Fitting a minibinder to a CheY-like receiver domain

The surface this binder covered was mostly one face of a helix, where leucines, a phenylalanine and an isoleucine lay among acidic side chains, together with nearby loops and the start of another helix. It belonged to a Rhodobacterales protein, either the chemotaxis protein CheY or a CheY-like receiver domain. All structures and binding outcomes here were computed predictions, and none was measured.

The target sequence: MRPNAPLKCPRVFSHSEQVLGAPLAVTLTGRRILIAEDEGLLALDMEFALIDAGATVLGPVIDVQDGLELLTANPDIDAAILDLDLRGNPVYPIADALRERGVPFVFHTGLGSTDDLHARYGNETRIFTKPSHMESVIGALVQMIPGPR

The starting binder, 70 residues long: MKRLEDMSYEELQALFQEIFAENREEMDRRFGERAEEFRKIPLEDYPKDFVVRLLERMLRYVERVRRRAQ

A model of the two together, with the target as the first chain:
């Protein structure tokens, strides 16, 4: 414990300290992952989880236009995590652009019907319900990203 | 010493705000003006297990940044 620290809470980190933390660091090293998510705390969790896994995070973008500009500026995106709605606008233009480029993506969305997503992008499309355990999301990305790192 | 999962939401909220305050430059670099919005989010609106996992990630991150600055 640091003396005189302004922190009022115990200095001990969670007991889950780092017993099993290493798996995330080996799975996405050197990969560039786009996040499209407008809810701040969820974007925060996703970004730190991806950093733990060794990834470079692109975004998070909070609206469709910024996402499209980021895609244009970044030809080397390995995968993406997409919310369905970005400030009231469907994410489909970003998802369609990623599909055209052959970049894998998953949806990370709130409660609701997934039928339209499977109709549009295929039944194998991975859809995670918010808030997901990010290890599961990252595991899916690892399986979907082609080729050696 | 107290585990994060044993902390009240009030204690978790205080820790969350403290992490931002003690790492202001890094949080501003990553989030810009949104860093102030994040500090105000009531953590009790989220499941406690999500909040604990988030704080564990944040603590690991800021520790790595601190080590690199040495």
């Amino acid at each position: 414990m640091r003396p005189n620290a302004p922190l009022k809470c115990p200095r001990v980190f969670s007991h889950s300290e780092q017993v099993l933390g290493a798996p995330l660091a080996v799975t996405l090293t050197g990969r560039r992952i786009l996040i499209a998510e407008d809810e701040g705390l969820l974007a925060l969790d996703m970004e730190f989880a991806l950093i733990d896994a060794g990834a470079t995070v692109l975004g998070p973008v909070i609206d469709v236009q910024d996402g499209l500009e980021l895609l244009t500026a970044n030809p080397d995106i390995d995968a993406a995590i997409l919310d369905l709605d970005l400030r009231g606008n469907p994410v489909y233009p970003i998802a369609d652009a990623l599909r055209e480029r052959g970049v894998p993506f998953v949806f990370h969305t709130g409660l609701g019907s997934t039928d339209d997503l499977h109709a549009r992008y295929g039944n194998e499309t991975r859809i995670f319900t918010k808030p997901s355990h990010m290890e599961s999301v990252i595991g899916a990305l690892v399986q979907m990203i082609p080729g050696p790192r | 010493m107290k585990r994060l999962e044993d902390m009240s939401y009030e204690e978790l909220q205080a820790l969350f705000q403290e992490i931002f305050a003690e790492n202001r430059e890094e949080m501003d670099r990553r989030f810009g003006e949104r860093a102030e919005e994040f500090r105000k989010i009531p953590l009790e609106d989220y499941p406690k297990d999500f909040v604990v996992r988030l704080l564990e990630r944040m603590l690991r991150y800021v520790e790595r940044v601190r080590r690199r600055a040495q």

In the starting model, the binder's fourth helix supplied much of the interface. Its F50, L54, M58 and Y61 covered a hydrophobic strip running from target L41 to I51, while its R57, R60 and R64 paired with target acids. Each variant was made from the best design so far, the incumbent, and its mutations were carried forward only if it ranked higher.

For E18I with E56L, the first variant, the model expected binding to hold. Binder E18, in the first helix, had rested against target L7, whereas isoleucine found no lasting partner. Position 56, in the fourth helix, had none as either glutamate or leucine. The binder shifted and its R30 packed against target E47, but neither new hydrophobic side chain settled on the target. The starting design remained the incumbent.

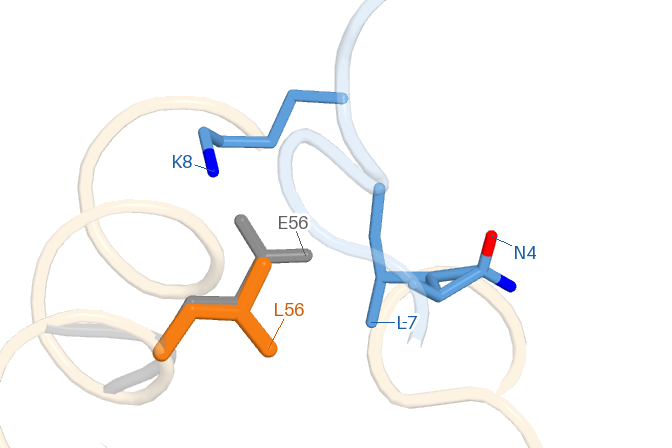
E56L near target N4, L7 and K8, with the old binder laid onto the new pose, the old side chain gray, the new one orange and target residues blue. In every panel, a dashed line is a polar contact in that particular model; the description keeps to bonds found in a majority of the models.

In silico, the affinity of the E5I and A14I variant was on par with the incumbent's. Position 5 in the binder's opening loop and position 14 in its first helix made no steady contact before or after. Binder M27 picked up packing against target F48, with no evident benefit, and the pair was dropped.

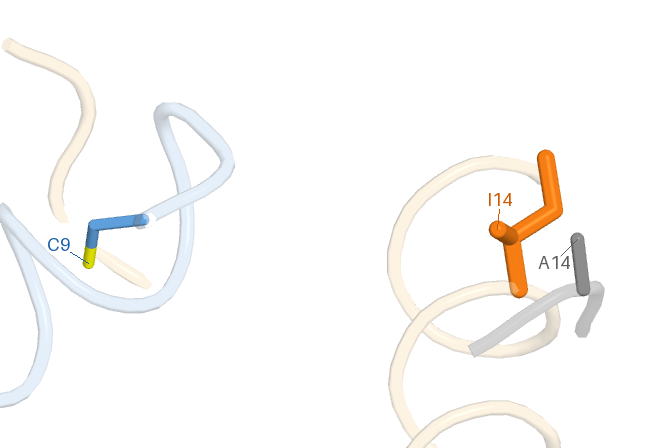
A14I, shown with target C9.

The binder with Y46V and L54W was predicted to be a far weaker hit than the incumbent. Its loop residue Y46 had touched target L41, and L54 in the fourth helix had fitted against target L41, L44 and D45. The variant could not be placed reliably on the target, so its contacts were unknown. Tryptophan may have been too bulky for so central a site, though shrinking the tyrosine could also have contributed.

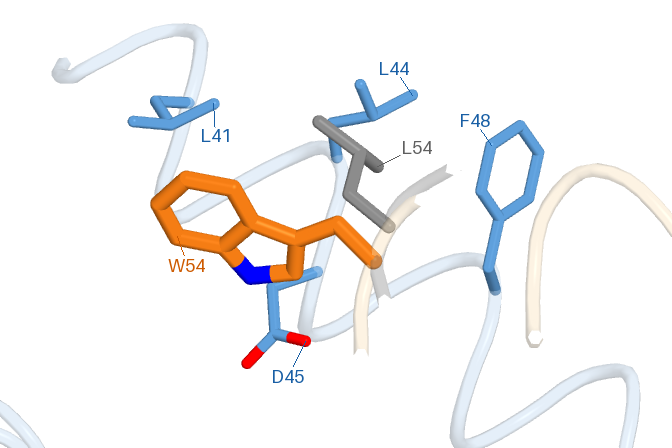
L54W, shown with target L41, L44, D45 and F48.

Set against the incumbent, the pair R30W and Y46D underperformed in the prediction. In the binder's second helix, R30 had formed a salt bridge with target E47, and tryptophan leaned on target I51 instead. Aspartate at 46 still reached target L41. As the pose moved, binder R34 took over the bridge to E47, but binder F16 lost target L41 and binder F38 lost target G40. Either the large indole or a new negative charge near an acidic surface could have been responsible.

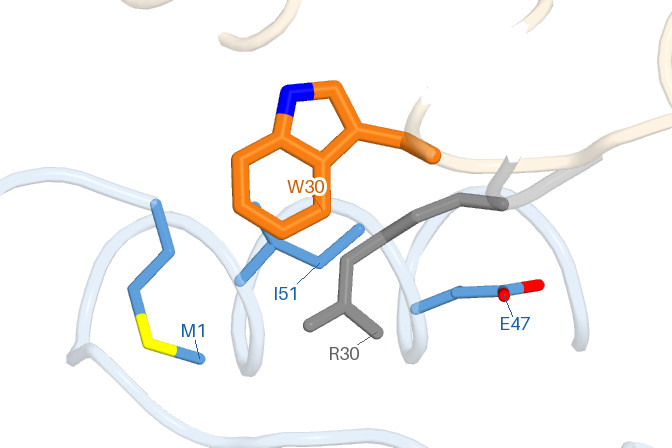
R30W, shown with target M1, E47 and I51.

When R30Q was made on its own, predicted binding went up. Glutamine also gave up the salt bridge to target E47 and settled against target I51. In the shifted pose, R34 in the binder's third helix bridged to E47 and packed against target P60. A plausible reading was that R34 made a good alternative partner for the acid. That handover had also occurred in the previous variant, however, so it was no guarantee of improvement. R30Q became part of the incumbent.

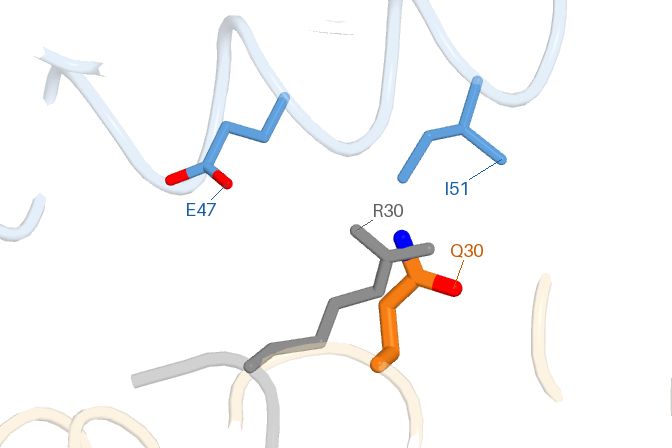
R30Q, shown with target E47 and I51.

Carrying P47L, the binder was expected to bind the target less readily. This proline, in the loop before the fourth helix, had only grazed target P131, and leucine made no stable contact. The pose changed, and neighbouring binder Y46 lost its packing against target L42. Because proline restricts the backbone, its value may have lain in holding the loop in shape, and it stayed.

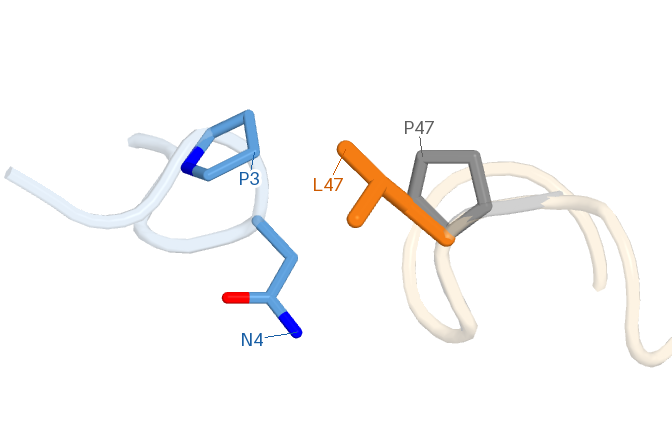
P47L near target P3 and N4, with the old binder laid onto the new pose.

For F50R, the model expected binding to fall. Near the start of the fourth helix, the phenylalanine had nestled among target L41, L42, D45 and P131, whereas arginine merely brushed L42. The binder moved, and its F16 and L43 both came away from target L41. Its R34 traded the bridge with target E47 for a hydrogen bond to the backbone of target P60. Even with an aspartate close by, this site seemed to prefer a hydrophobic ring to a positive charge.

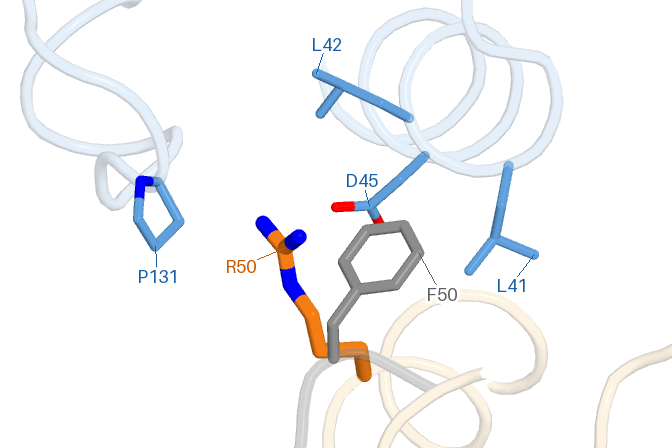
F50R, shown with target L41, L42, D45 and P131.

The computed affinity of the M1Y variant was level with the incumbent's. The binder's first residue had lain against target R11, but tyrosine found no steady partner in the shifted pose. Chain ends are often mobile, which may explain why losing this contact mattered so little. The mutation was not kept.

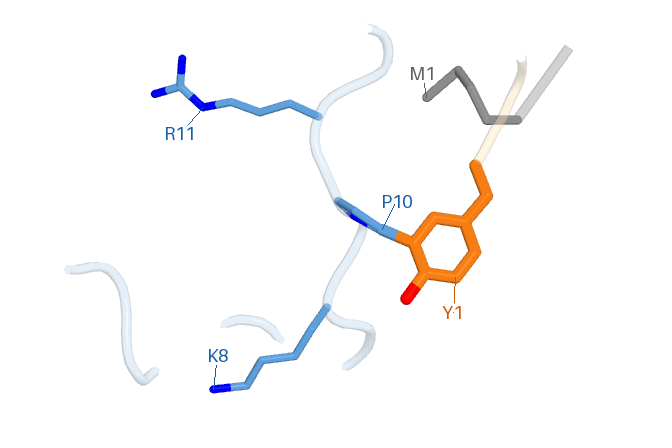
M1Y, shown with target K8, P10 and R11.

With E18R and F38L, the binder was a stronger predicted hit than the incumbent. Position 18 had no lasting target contact in either the incumbent or the variant. At position 38, in the third helix, leucine touched target G40 and L44 just as phenylalanine had. The pose shifted, but the contacts did not explain the gain. A smaller side chain might have seated better beside the glycine, or the charge reversal might have suited the acidic target face. Both mutations were carried forward, with the credit unresolved.

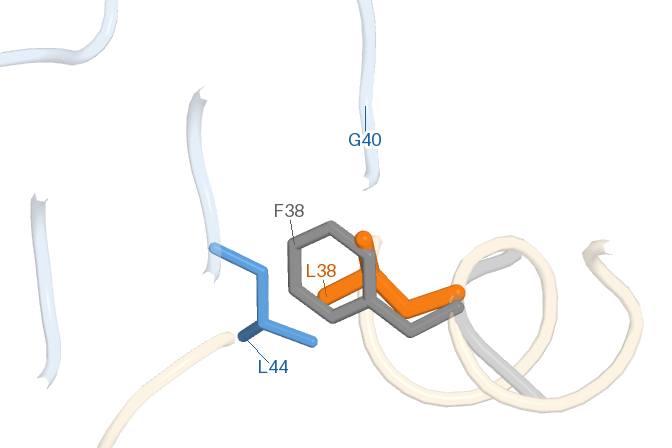
F38L near target G40 and L44, with the old binder laid onto the new pose.

Compared with that new incumbent, the combination of F31L and I41L came out ahead in the model. Binder F31, in the second helix, had spread across target L44, E47 and F48, while leucine touched only L44. At the binder's loop position 41, leucine kept the isoleucine's contacts with target G40 and the target's own L41. Binder Q30 gained a hydrogen bond to target E47, and binder L54 lost touch with target L41. Removing the ring may have given the glutamine room to reach the acid, although neither mutation was tried alone. Both joined the incumbent.

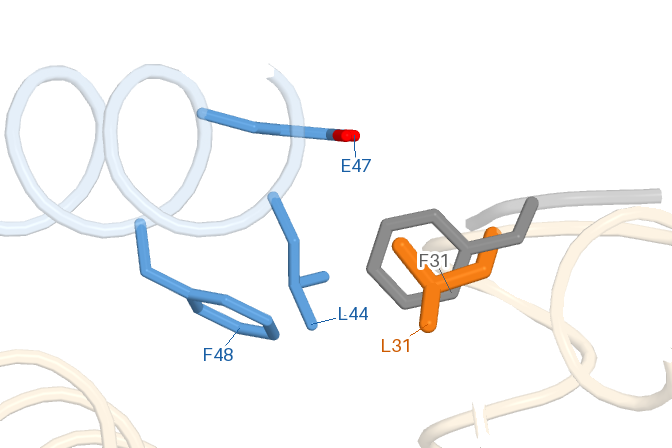
F31L, shown with target L44, E47 and F48.

When R3L and Y46K were made together, predicted binding stayed put. In the binder's opening loop, leucine reached target P10 where arginine had made no steady contact. Binder Y46 had hydrogen-bonded to target E39 and packed against target E39, L41 and L42. Lysine formed a salt bridge with E39 and kept the L41 contact. The altered pose brought binder R18 and L59 onto target L7 but broke the bridge between binder R57 and target E135. Gains and losses apparently balanced, and the incumbent stood.

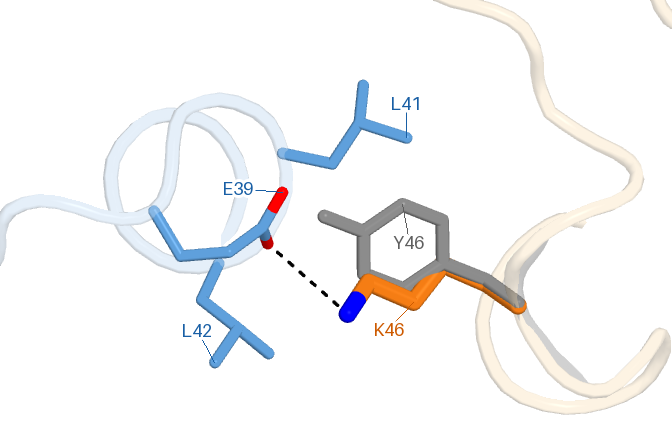
Y46K near target E39, L41 and L42, with the old binder laid onto the new pose.

Given Y46K and Y61V, the binder was modelled to bind about as readily as before. Lysine again bridged to target E39, this time lying along both target L41 and L42, so its long hydrocarbon stem seemed able to stand in for the ring. In the fourth helix, valine kept the packing that Y61 had made against target F48 and I51 and also touched target D52. Binder F16 lost target L41, and binder Q30 lost its hydrogen bond to target E47. Neither mutation was adopted.

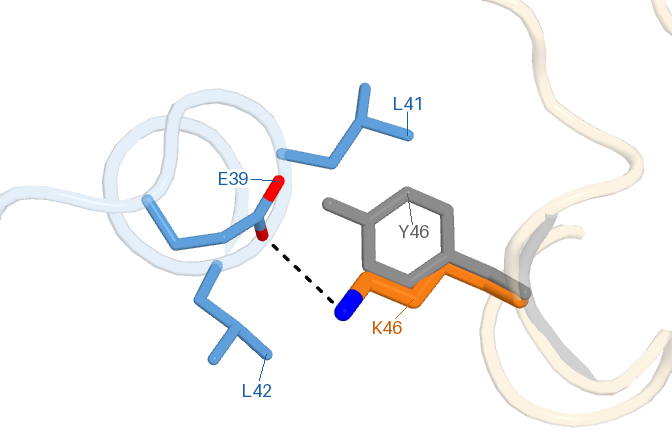
Y46K beside target E39, L41 and L42, with the old binder overlaid on this variant's pose.

For D49E, the model expected binding to stay about the same. This position at the start of the binder's fourth helix had no steady target contact with either acid. Lengthening the side chain while keeping its charge gave the interface nothing new, and the incumbent was unchanged.

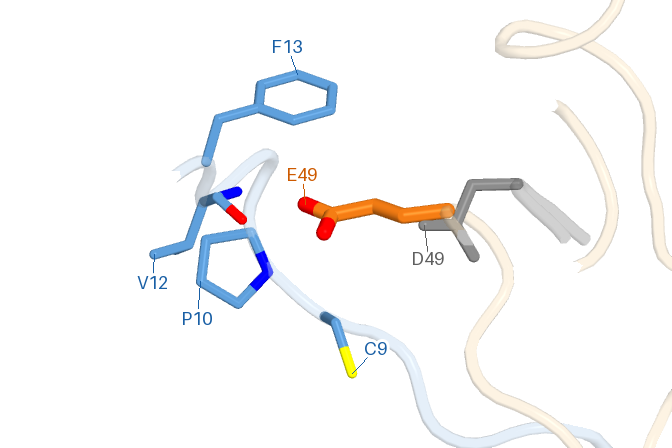
D49E, shown with target C9, P10, V12 and F13.

In silico, the Y61R variant's affinity roughly matched the incumbent's. Arginine stayed against target F48, gave up the tyrosine's contact with target I51 and formed a salt bridge with target D52. Binder R60 lost its own bridge to D52, so one arginine seemed simply to have replaced another. Binder L31 and L54 gained packing against target F48 and L41 respectively, without a net advantage, and the tyrosine was retained.

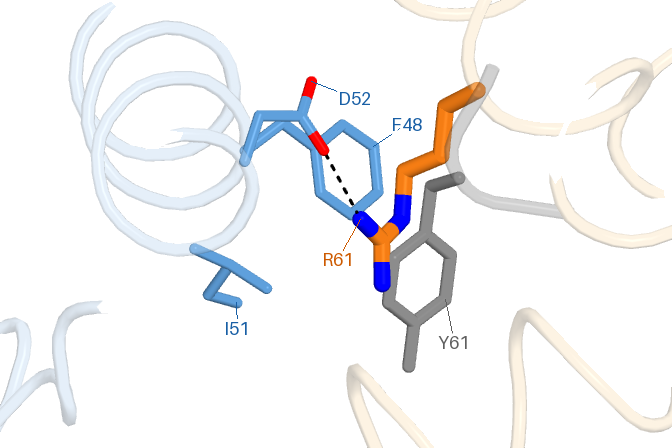
Y61R, shown with target F48, I51 and D52.

The binder with L43R and M58L was a far weaker hit in the prediction. Its loop residue L43 had covered target L41, and arginine made no lasting contact. In the fourth helix, M58 had spanned target L44 and F48, while leucine reached only F48. The rearranged pose put binder L38 and L54 against target L41 and let binder R60 hydrogen-bond to the backbone of target G21. It also parted binder M27 from target F48, binder Q30 from target I51 and binder L41 from target G40. Placing a charge beside a target leucine was a likely cost, but the loss of methionine's flexible reach could not be separated from it.

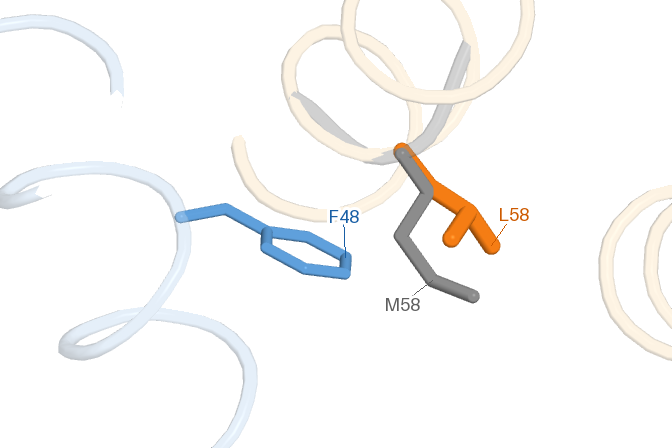
M58L near target F48, with the old binder laid onto the new pose.

Against the incumbent, the set of F50K and R53T fell short in predicted binding. Lysine only skimmed target L41, P131 and S132, where the phenylalanine had been well seated. One helical turn along, binder R53 had packed against and hydrogen-bonded to target H133, whereas threonine made just a glancing contact with target D45. Binder F16 also lost target L41, and binder R34 lost target P60. The result agreed with F50R, although the missing histidine contact may have added to the decline.

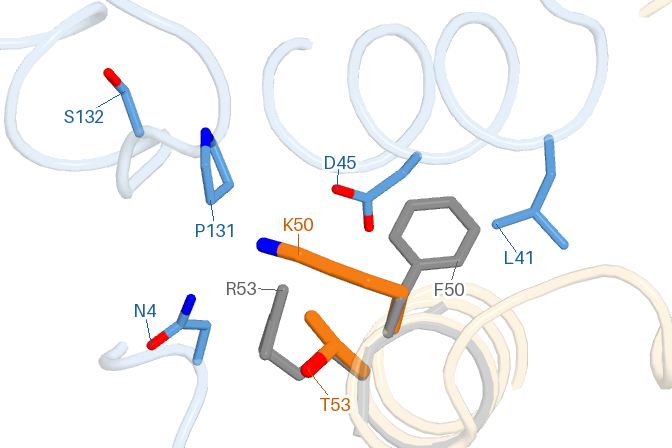
F50K and R53T near target N4, L41, D45, P131 and S132, with the old binder laid onto the new pose.

When F16M and L43K were made, predicted binding went down sharply. F16 in the binder's first helix had packed against target L41 and L44, and binder L43 against target L41. Both replacements scarcely reached that leucine, and new packing of binder L38 against target L44 in the shifted pose did not compensate. As with L43R, a charge at 43 accompanied a large drop, which suggested that target L41 needed a hydrophobic cover. Here too, a second mutation may have shared the blame.

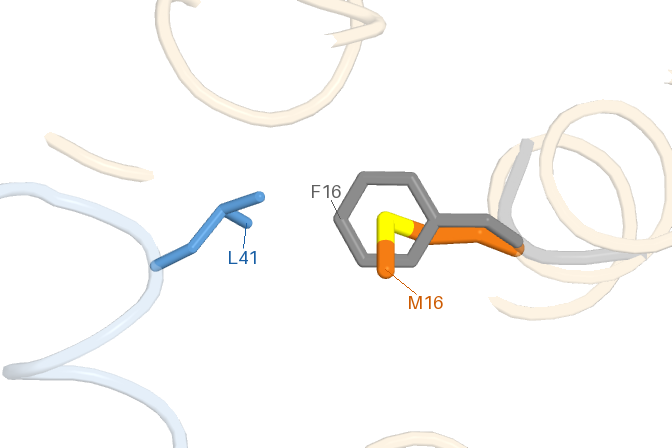
F16M near target L41, with the old binder laid onto the new pose.

The best design overall carried E18R, R30Q, F31L, F38L and I41L. Its predicted binding ranked far above that of the starting binder, and its interface was modelled with confidence.

The final sequence: MKRLEDMSYEELQALFQRIFAENREEMDRQLGERAEELRKLPLEDYPKDFVVRLLERMLRYVERVRRRAQ

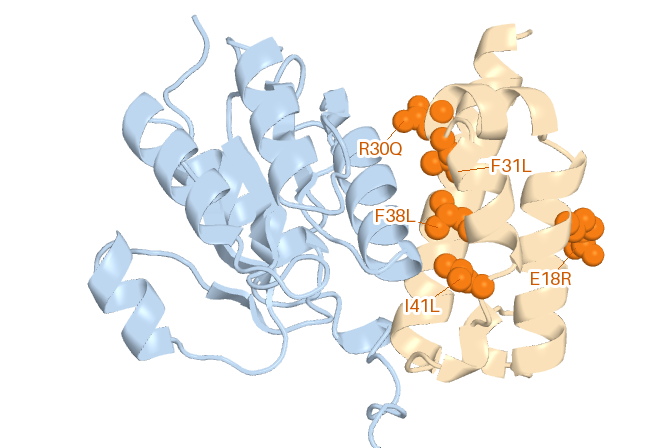
The whole final complex, with the target pale blue, the binder pale orange and the side chains that differ from the start as orange spheres.

What the predictions favored was a close hydrophobic cover over target L41, L42, L44 and F48, supplied by binder F16, L43, F50, L54 and M58 with help from M27. Beside that core they favored leucines at binder 31, 38 and 41, though each arrived with another mutation. The only gain traced to a single change was glutamine at binder 30, which ended up against target F48 and I51 and shared target E47 with binder R34. The other polar partners in the best model were binder R57 for target D45 and E135, binder R60 and R64 for target D52, and binder R53 for target H133.

The predictions left some freedom at the edges, where binder 46 accepted tyrosine or lysine facing target E39, and binder 61 accepted tyrosine, valine or arginine against target F48. Adding hydrophobic residues away from the main patch brought no advantage. The models argued against a positive charge at binder 50 and against swapping binder P47 for leucine. From paired mutations only, they also cautioned against a positive charge at 43, tryptophan at 30 or 54, and valine or aspartate at 46. Overall, they favored polar and basic side chains where the target's acids were within reach, provided its leucines stayed under hydrophobic cover.